# An antibody interface with an ArsR family regulator

A tyrosine on one helix of the target, an ArsR family transcriptional regulator, sits where the heavy and light chains of an antibody Fv meet. Around it lie other aromatic rings, small polar residues and patches of positive charge.

Target sequence: MCNDVSCKPPEDVPPNWLRLRNFVRALRFPTRWLIIRYIGNGSRSTREIYEYLIKKGEQLTKSGLYYHLSELKNAGIIEVAGYIEEGGGAPEKVWRLKTKKIVINLLETEEAGD

Starting Fv: VH: QVQLQESGPGLVKPSETLSLTCTVSGFSVSDDIWHWVRQAPGKGLEWLGVIDDDGDTEYNTPFTSRLTISVDTSKNQFSLKLSSVTAADTAVYYCARIFDPANPHWGQGTLVTVSS VL: EIVLTQSPDFQSVTPKEKVTITCRASQSVSFVLHWYQQKPDQSPKLLIKHADELMSGIPSRFSGSGSGTDFTLTINSLEAEDAATYYCQQILSDPITFGQGTKLEIK

The predicted pose of the binder on its target:
């Protein structure tokens, strides 16, 4: 609906429409599903995620991975769980799932906690 | 609130090393990834490379032998060094935060001229 | 490397008219295509992210469309202040690449 011409929502479009669009775009790429599954119920560092994806045959750089992680974070799917100091370098981010399910209430007409 | 400011010499002699620093304000340099982009006079934008939050770098292919990007967390800065410069390296150099398109930030740019 | 080819390279346009700029990618970038505006002696300014999402503070006369390999930036009623060079950019695949630019002038 919104990607052909312009995304012109009606004046009274509920916030759940925008939330759905953001999740659809965040989850459009198969690589991001691999990241979500690899993190699972635990936590994974950026380096661990990168090495896992390379082993799975993904063709991306570590900076390309940062784009995917930023998009998942901005959509509220993952979050930084902490930092680890390994190898004497700068602290490395550790990621966890912020949510394990997405719920869109189709009949909600009021803004909820945004 | 986030601000990026390039600094460094505006004139560099051929065969020497171009060295620039980007000072980050309002945000920790260790919490994001940081890019360098340049633009020769009258020409388009050219991505040079990036340094990520754990210090790893990726460089655009033509620059892999000459480019070094580094970070100094104690000064909240990241830097560019380009060795063996020629007149073709004359450009406006930008530091930038690109991969968060909700909050892109670019420095104002600094012209570096390579001339004898 | 994904090559972005813009068309036209240059266009002289009468105020109030519609302007269309295209960007073609050498392989699919899905919706991950951004549009920048750059005025003389200024840094690039992000106008549209993800093909069609207008950035806050950008006039509604700007719009974007497309996915995959073919993208369009449209200015529906050109203003004098829109004279600038426009670049498309992809960040889905390294290296990050820009189109060669489209320069718009006012007649």
């Amino acid at each position: 609906m919104c990607n052909d011409v312009s995304c012109k929502p009606p004046e009274d479009v509920p916030p759940n429409w925008l939330r759905l669009r953001n999740f659809v775009r965040a989850l459009r790429f198969p690589t991001r599903w691999l990241i979500i599954r690899y993190i699972g119920n635990g936590s994974r560092s950026t380096r661990e995620i990168y090495e896992y994806l390379i082993k799975k045959g993904e063709q991306l750089t570590k900076s390309g991975l940062y784009y995917h992680l930023s998009e998942l974070k901005n959509a509220g799917i993952i979050e930084v769980a902490g930092y680890i100091e390994e190898g004497g370098g700068a602290p490395e981010k550790v990621w966890r799932l912020k949510t394990k399910k997405i719920v869109i209430n189709l009949l909600e007409t009021e803004e909820a906690g945004d | 609130q986030v601000q990026l400011q390039e600094s460094g010499p505006g004139l560099v002699k051929p065969s020497e090393t171009l060295s620039l620093t980007c000072t980050v304000s309002g945000f920790s340099v260790s919490d994001d990834i940081w890019h360098w982009v340049r633009q020769a006079p009258g020409k388009g934008l050219e991505w040079l490379g990036v340094i990520d939050d754990d210090g790893d770098t990726e460089y655009n292919t033509p620059f892999t032998s000459r480019l070094t990007i580094s970070v100094d967390t104690s000064k909240n800065q990241f830097s560019l060094k380009l060795s063996s410069v020629t007149a073709a390296d004359t450009a406006v150099y930008y530091c930038a935060r690109i991969f968060d398109p909700a909050n892109p930030h670019w420095g104002q740019g600094t012209l570096v001229t390579v001339s004898s | 490397e994904i090559v972005l080819t813009q068309s036209p390279d240059f266009q002289s346009v009468t105020p109030k008219e519609k302007v269309t700029i295209t960007c073609r990618a050498s392989q699919s970038v899905s919706f991950v295509l951004h549009w920048y505006q750059q005025k003389p002696d200024q840094s690039p300014k992000l106008l549209i992210k993800h093909a069609d999402e207008l950035m806050s503070g950008i006039p509604s006369r700007f719009s974007g469309s497309g996915s995959g390999t073919d993208f369009t930036l449209t200015i529906n009623s050109l203003e004098a202040e829109d004279a600038a060079t426009y670049y498309c950019q992809q960040i889905l695949s390294d290296p990050i690449t820009f189109g060669q630019g489209t320069k718009l002038e006012i007649k």

Binder residues carry H: for the heavy chain or L: for the light, numbered sequentially along each chain, and target residues have no prefix. All structures and binding effects here are computed, and would need confirming by experiment.

In the starting model, that tyrosine, Y67, touches H:F99, L:V32, L:H50 and L:I91. The light chain also faces R21, R25, R28 and F29, while the heavy chain faces R47, K62, Y66 and K93. Each variant is compared with its parent, the best design up to that point.

## The light chain and the arginine helix

The replacement L:E53W in CDR-L2 is predicted to impair binding severely. The glutamate forms salt bridges with R21 and R25, whereas tryptophan is bulky and uncharged. The variant cannot be placed reliably on the target, so lost charge pairing is only a likely cause.

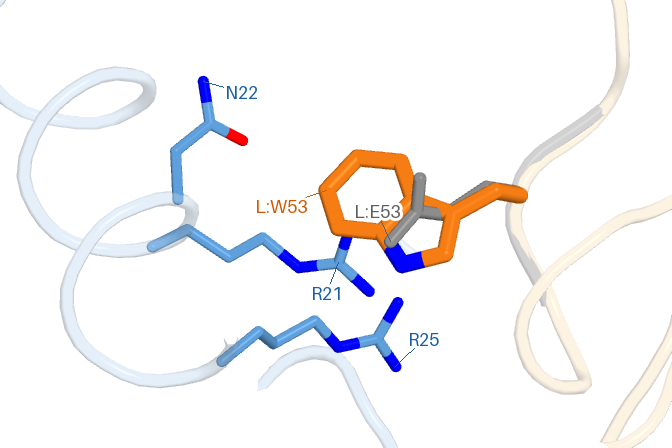
L:E53W near R21, N22 and R25, with the variant laid onto the parent's pose (old side chain gray, new one orange, target residues blue). In every panel, a dashed line is a polar contact in that particular model; only those that persist from model to model count as bonds in the text.

L:S30D, in CDR-L1, is predicted to improve binding greatly, and this variant becomes the parent. Serine rests against F29. Aspartate keeps that contact and adds packing and a salt bridge with R28, so the gain probably comes from giving this arginine an acidic partner, even though L:D94 loses its hydrogen bond to S63.

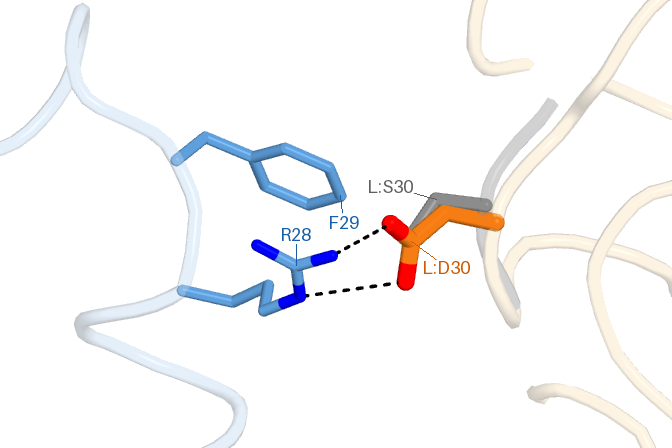
L:S30D beside R28 and F29.

## The central tyrosines and their charged flanks

A variant combining H:D31N in CDR-H1 with L:V32N in CDR-L1 is predicted to bind worse. H:N31 retains the backbone hydrogen bond to K93 and lies against Y83. L:N32 hydrogen-bonds to Y67 but gives up valine's contact with F29, while L:H50 loses its own bond to Y67 and L:D30 its packing. A polar amide may be ill suited between these rings, although neither replacement is tested alone.

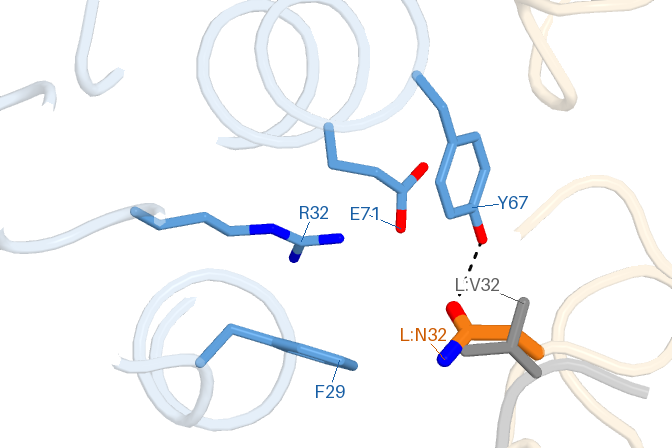
L:V32N among F29, R32, Y67 and E71.

Together, H:D32I and H:I33R in CDR-H1 are predicted to destabilize the complex markedly. H:I32 trades a glancing contact with Y66 for one with K93. H:R33 still meets Y66 but loses isoleucine's contact with S63, and H:E58 shifts from T61 to K62. Removing an acid and adding a base may be unfavorable near the target's lysines.

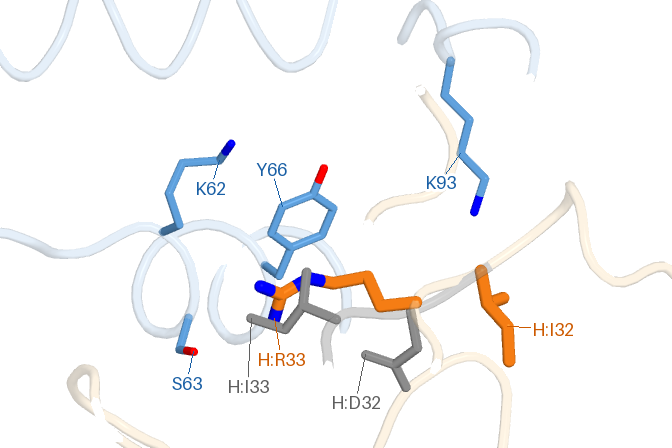
H:D32I and H:I33R with K62, S63, Y66 and K93.

With L:D52G in CDR-L2 and L:I91V in CDR-L3, the Fv is predicted to bind far worse. In the parent, the aspartate pairs with R21 and R25, and the isoleucine leans on Y67. No dependable pose emerges, so the missing charge, the shorter hydrophobic side chain or both could be responsible.

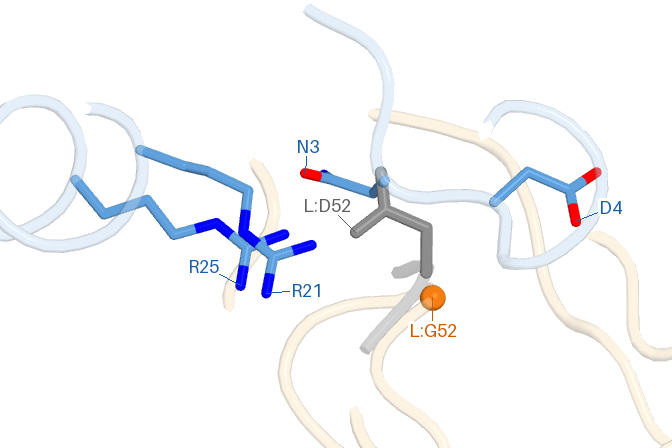
L:D52G with N3, D4, R21 and R25.

Pairing H:D54P in CDR-H2 with L:F31R in CDR-L1 is predicted to impair binding heavily. Proline removes the acid that pairs with R47 and K62, and it constrains the backbone. Arginine puts positive charge where phenylalanine lies against R25, R28 and F29. Either could plausibly do harm, but the variant's placement is too uncertain to tell.

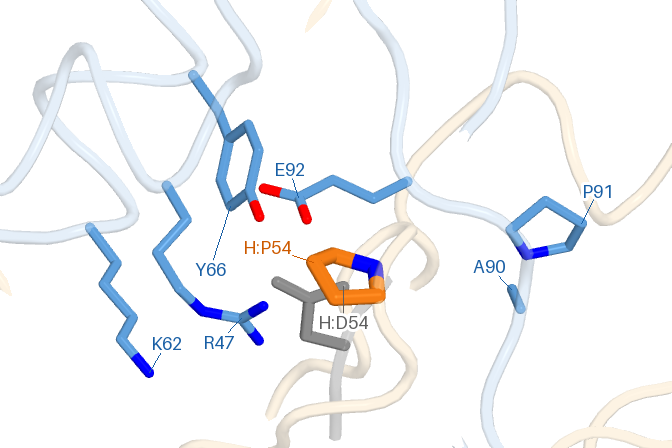
H:D54P with R47, K62, Y66, A90, P91 and E92.

The variant carrying H:F99Y in CDR-H3 and L:L92K in CDR-L3 is predicted to bind much worse. Tyrosine keeps phenylalanine's contact with Y67 but not with S63, and lysine touches F29 as leucine does. These modest shifts do not explain so large an effect, though a lysine near the arginine helix may carry an electrostatic cost.

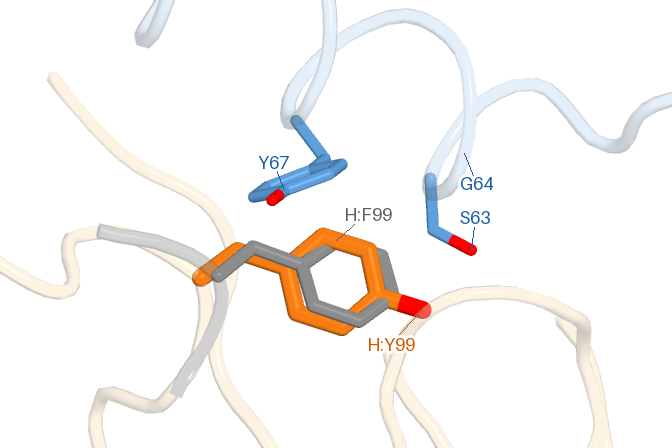
H:F99Y beside S63, G64 and Y67.

## The acidic residues of CDR-L2, CDR-H2 and CDR-L3

L:E53W combined with L:D94H in CDR-L3 is predicted to destabilize the complex greatly. Tryptophan settles against C2, R21 and N22, but the salt bridge to R25 is gone. Histidine merely grazes T61 and S63, where aspartate hydrogen-bonds to T61. The result agrees with that for L:E53W alone and leaves the histidine's effect unknown.

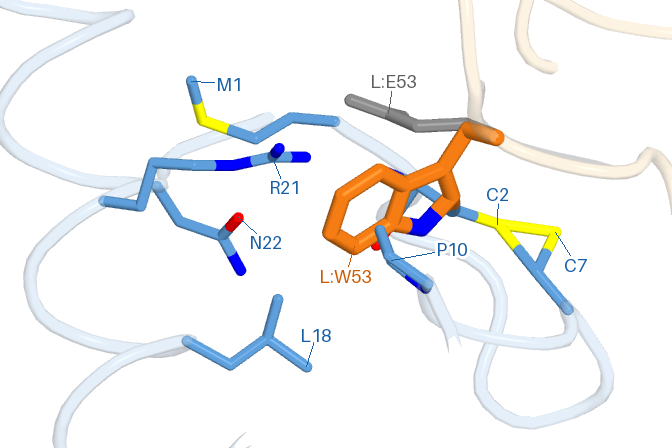
L:E53W with nearby target residues including C2, R21 and N22, the parent laid onto the variant's pose.

H:D56N in CDR-H2 and L:D52E in CDR-L2 are together predicted to impair binding severely. The first neutralizes a partner of K62, and the second lengthens a partner of R21 and R25. Without a trustworthy pose the cause stays open, but chemically conservative replacements are evidently not always mild.

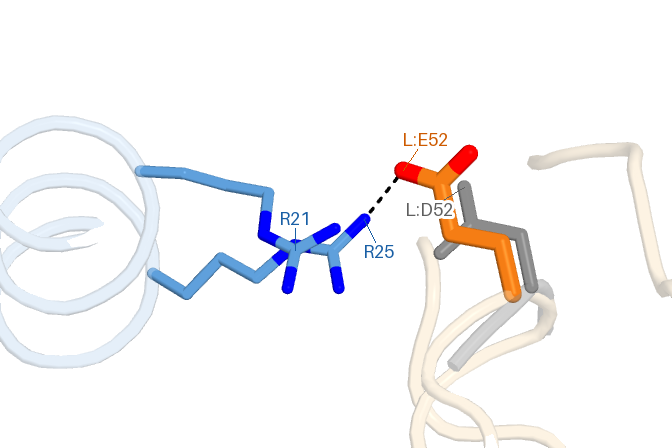
L:D52E beside R21 and R25.

A variant with H:D54E and L:D30T is predicted to bind far worse. Glutamate extends the acid facing R47 and K62 by a methylene group, while threonine removes the charge that pairs with R28. The model gives no reliable arrangement of the complex, and the parent remains the L:S30D design.

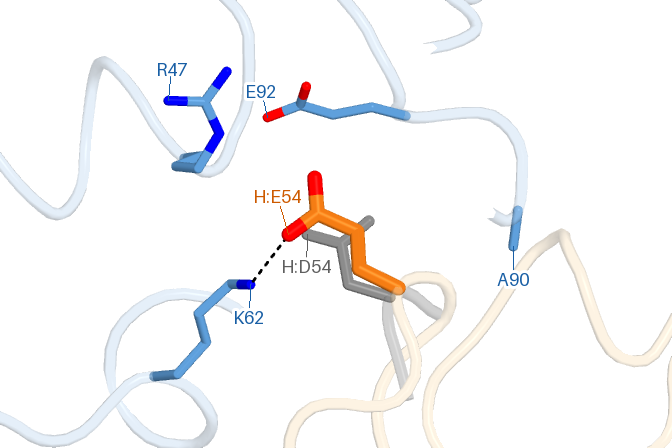
H:D54E with R47, K62, A90 and E92.

When H:D54E is instead paired with L:D94N, the variant is predicted to bind better, and both replacements pass into the parent. H:E54 keeps the salt bridge to K62, loses that to R47 and lies against the like-charged E92. L:N94 hydrogen-bonds to S63 in place of T61. Elsewhere, H:D53 gains contact with Y66, and H:F99 a backbone hydrogen bond to S70. Neither replacement can be credited alone, but the tolerance of H:E54 here suggests that L:D30T accounts for the preceding loss.

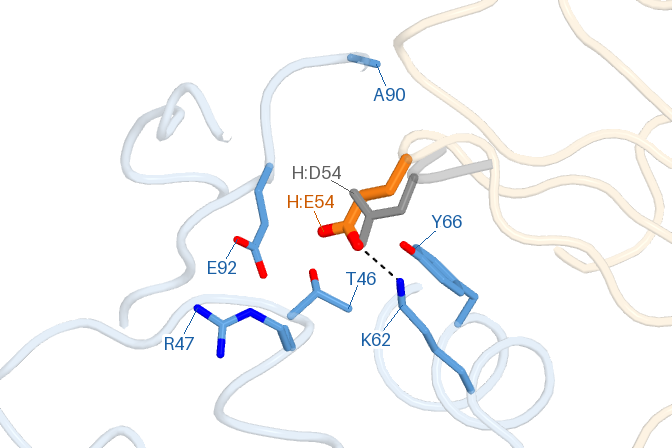
H:D54E with T46, R47, K62, Y66, A90 and E92.

On its own, L:E53Y is predicted to destabilize the complex sharply. The parent's glutamate pairs with R25, whereas tyrosine finds no lasting contact. Since tryptophan also fares badly, this position appears to need charge pairing more than aromatic surface.

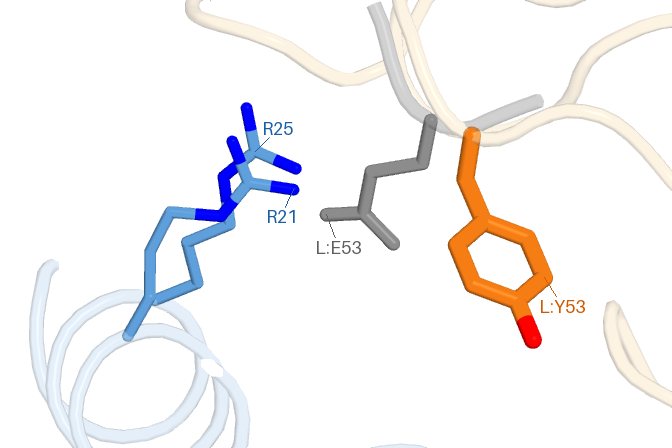
L:E53Y near R21 and R25.

## The loops around S63, Y66 and Y67

H:F99H together with L:N94R is predicted to improve binding, making this variant the parent. Histidine keeps contact with Y66 but gives up Y67 and the backbone bond to S70, as H:P101 and H:D100 come to rest on those residues, respectively. Arginine lies along T61 and hydrogen-bonds to the backbone of S63 as well as its side chain. The gain comes despite a lost salt bridge between H:D53 and K93, and the approach of H:D100 to the like-charged E71.

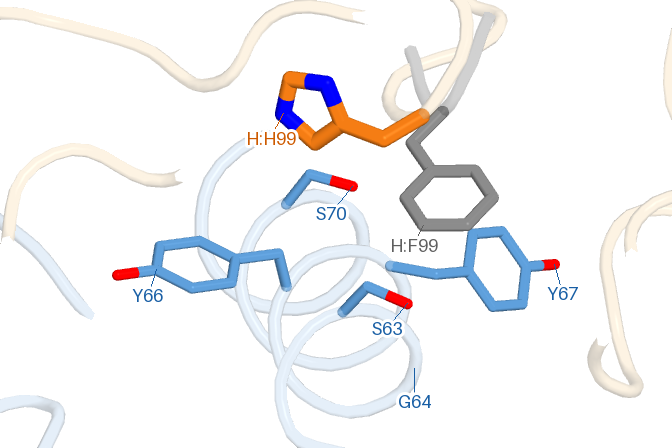
H:F99H among S63, G64, Y66, Y67 and S70.

The reversion H:H99F, with L:R94 retained, is predicted to impair binding. Phenylalanine sits against S63 and Y67 instead of Y66. H:D52 and H:D53 lose their contacts with Y66, although H:D32 gains a hydrogen bond to it. This comparison isolates a benefit of histidine in this parent, perhaps because it lets CDR-H2 close around Y66.

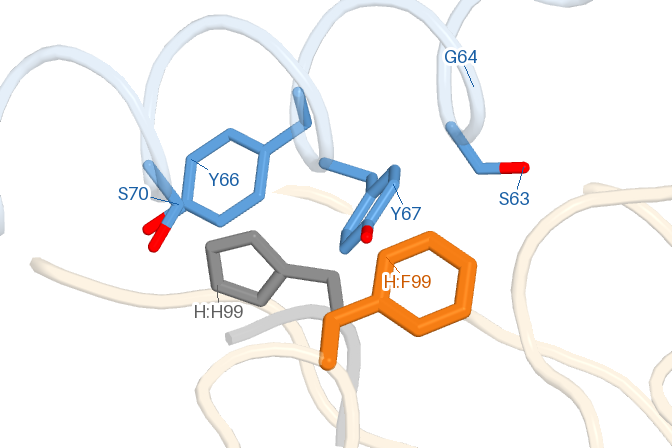
H:H99F among S63, G64, Y66, Y67 and S70.

Introducing L:V32A in CDR-L1 and L:M55A in CDR-L2 is predicted to destabilize the complex. L:A32 only brushes F29 and Y67, against which valine fits, and both the L:H50 bond to Y67 and the packing of L:D30 against R28 disappear. Neither L:M55 nor L:A55 holds a target contact, so the smaller L:A32 is the likelier cause, though an indirect effect of L:M55A is possible.

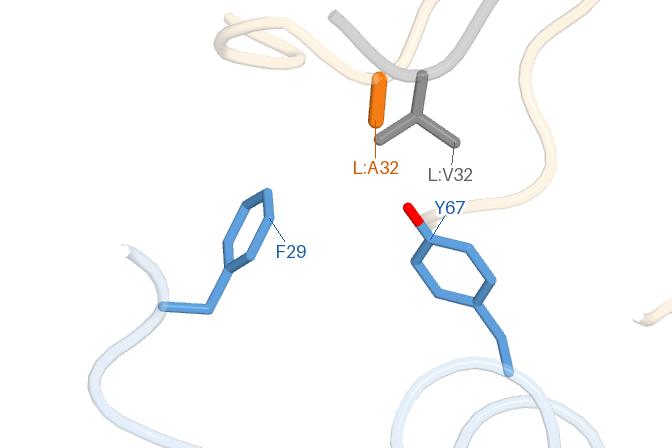
L:V32A beside F29 and Y67.

## The heavy-chain rim

H:S30R in CDR-H1 with H:D56T in CDR-H2 is predicted to leave binding about the same, and the parent is kept. Serine scarcely reaches A90, while arginine rests on P91. Threonine forfeits the aspartate's salt bridges to R47 and K62. The effects may cancel, or both may be small.

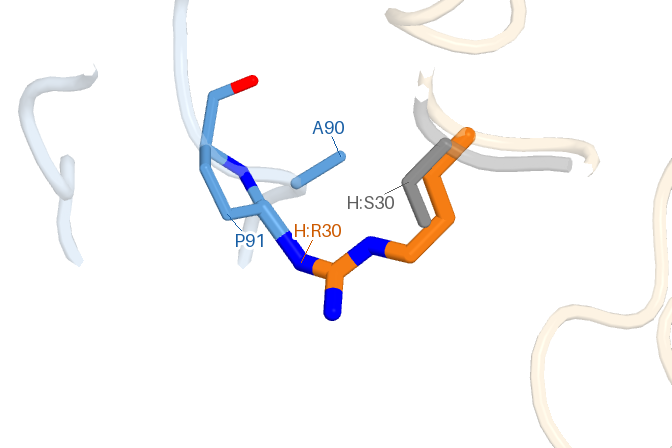
H:S30R near A90 and P91.

## What the target asks of a binder

The best design overall carries H:D54E, H:F99H, L:S30D and L:D94R. It is predicted to bind far better than the starting Fv, and its interface is modelled with confidence.

Final Fv: VH: QVQLQESGPGLVKPSETLSLTCTVSGFSVSDDIWHWVRQAPGKGLEWLGVIDDEGDTEYNTPFTSRLTISVDTSKNQFSLKLSSVTAADTAVYYCARIHDPANPHWGQGTLVTVSS VL: EIVLTQSPDFQSVTPKEKVTITCRASQSVDFVLHWYQQKPDQSPKLLIKHADELMSGIPSRFSGSGSGTDFTLTINSLEAEDAATYYCQQILSRPITFGQGTKLEIK

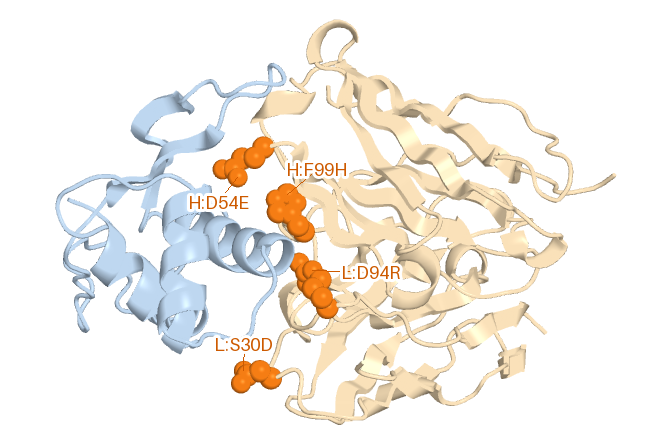
The final complex, with the target pale blue, the binder pale orange and side chains that differ from the start as orange spheres.

The predictions favor acidic flanks around a closely packed center. On the light chain, L:D30 pairs with R28, L:D52 with R21 and R25, and L:E53 with R25. On the heavy chain, H:D52, H:E54 and H:D56 face the patch formed by R47 and K62, although H:D56 can be given up in at least one combination.

In the center, the favored design keeps hydrophobic side chains at L:F31, L:V32, L:I91, L:L92 and H:I33 against F29, Y66 and Y67. H:H99 is preferred to phenylalanine beside Y66, and L:R94 supplies hydrogen bonds to S63, though its separate contribution is unresolved.

The clearest thing to avoid is an aromatic replacement of L:E53. With less certainty, because the evidence comes from paired replacements, the predictions also disfavor removing the other acids facing the arginine helix, shrinking L:V32 or making it polar, and putting positive charge in the hydrophobic positions.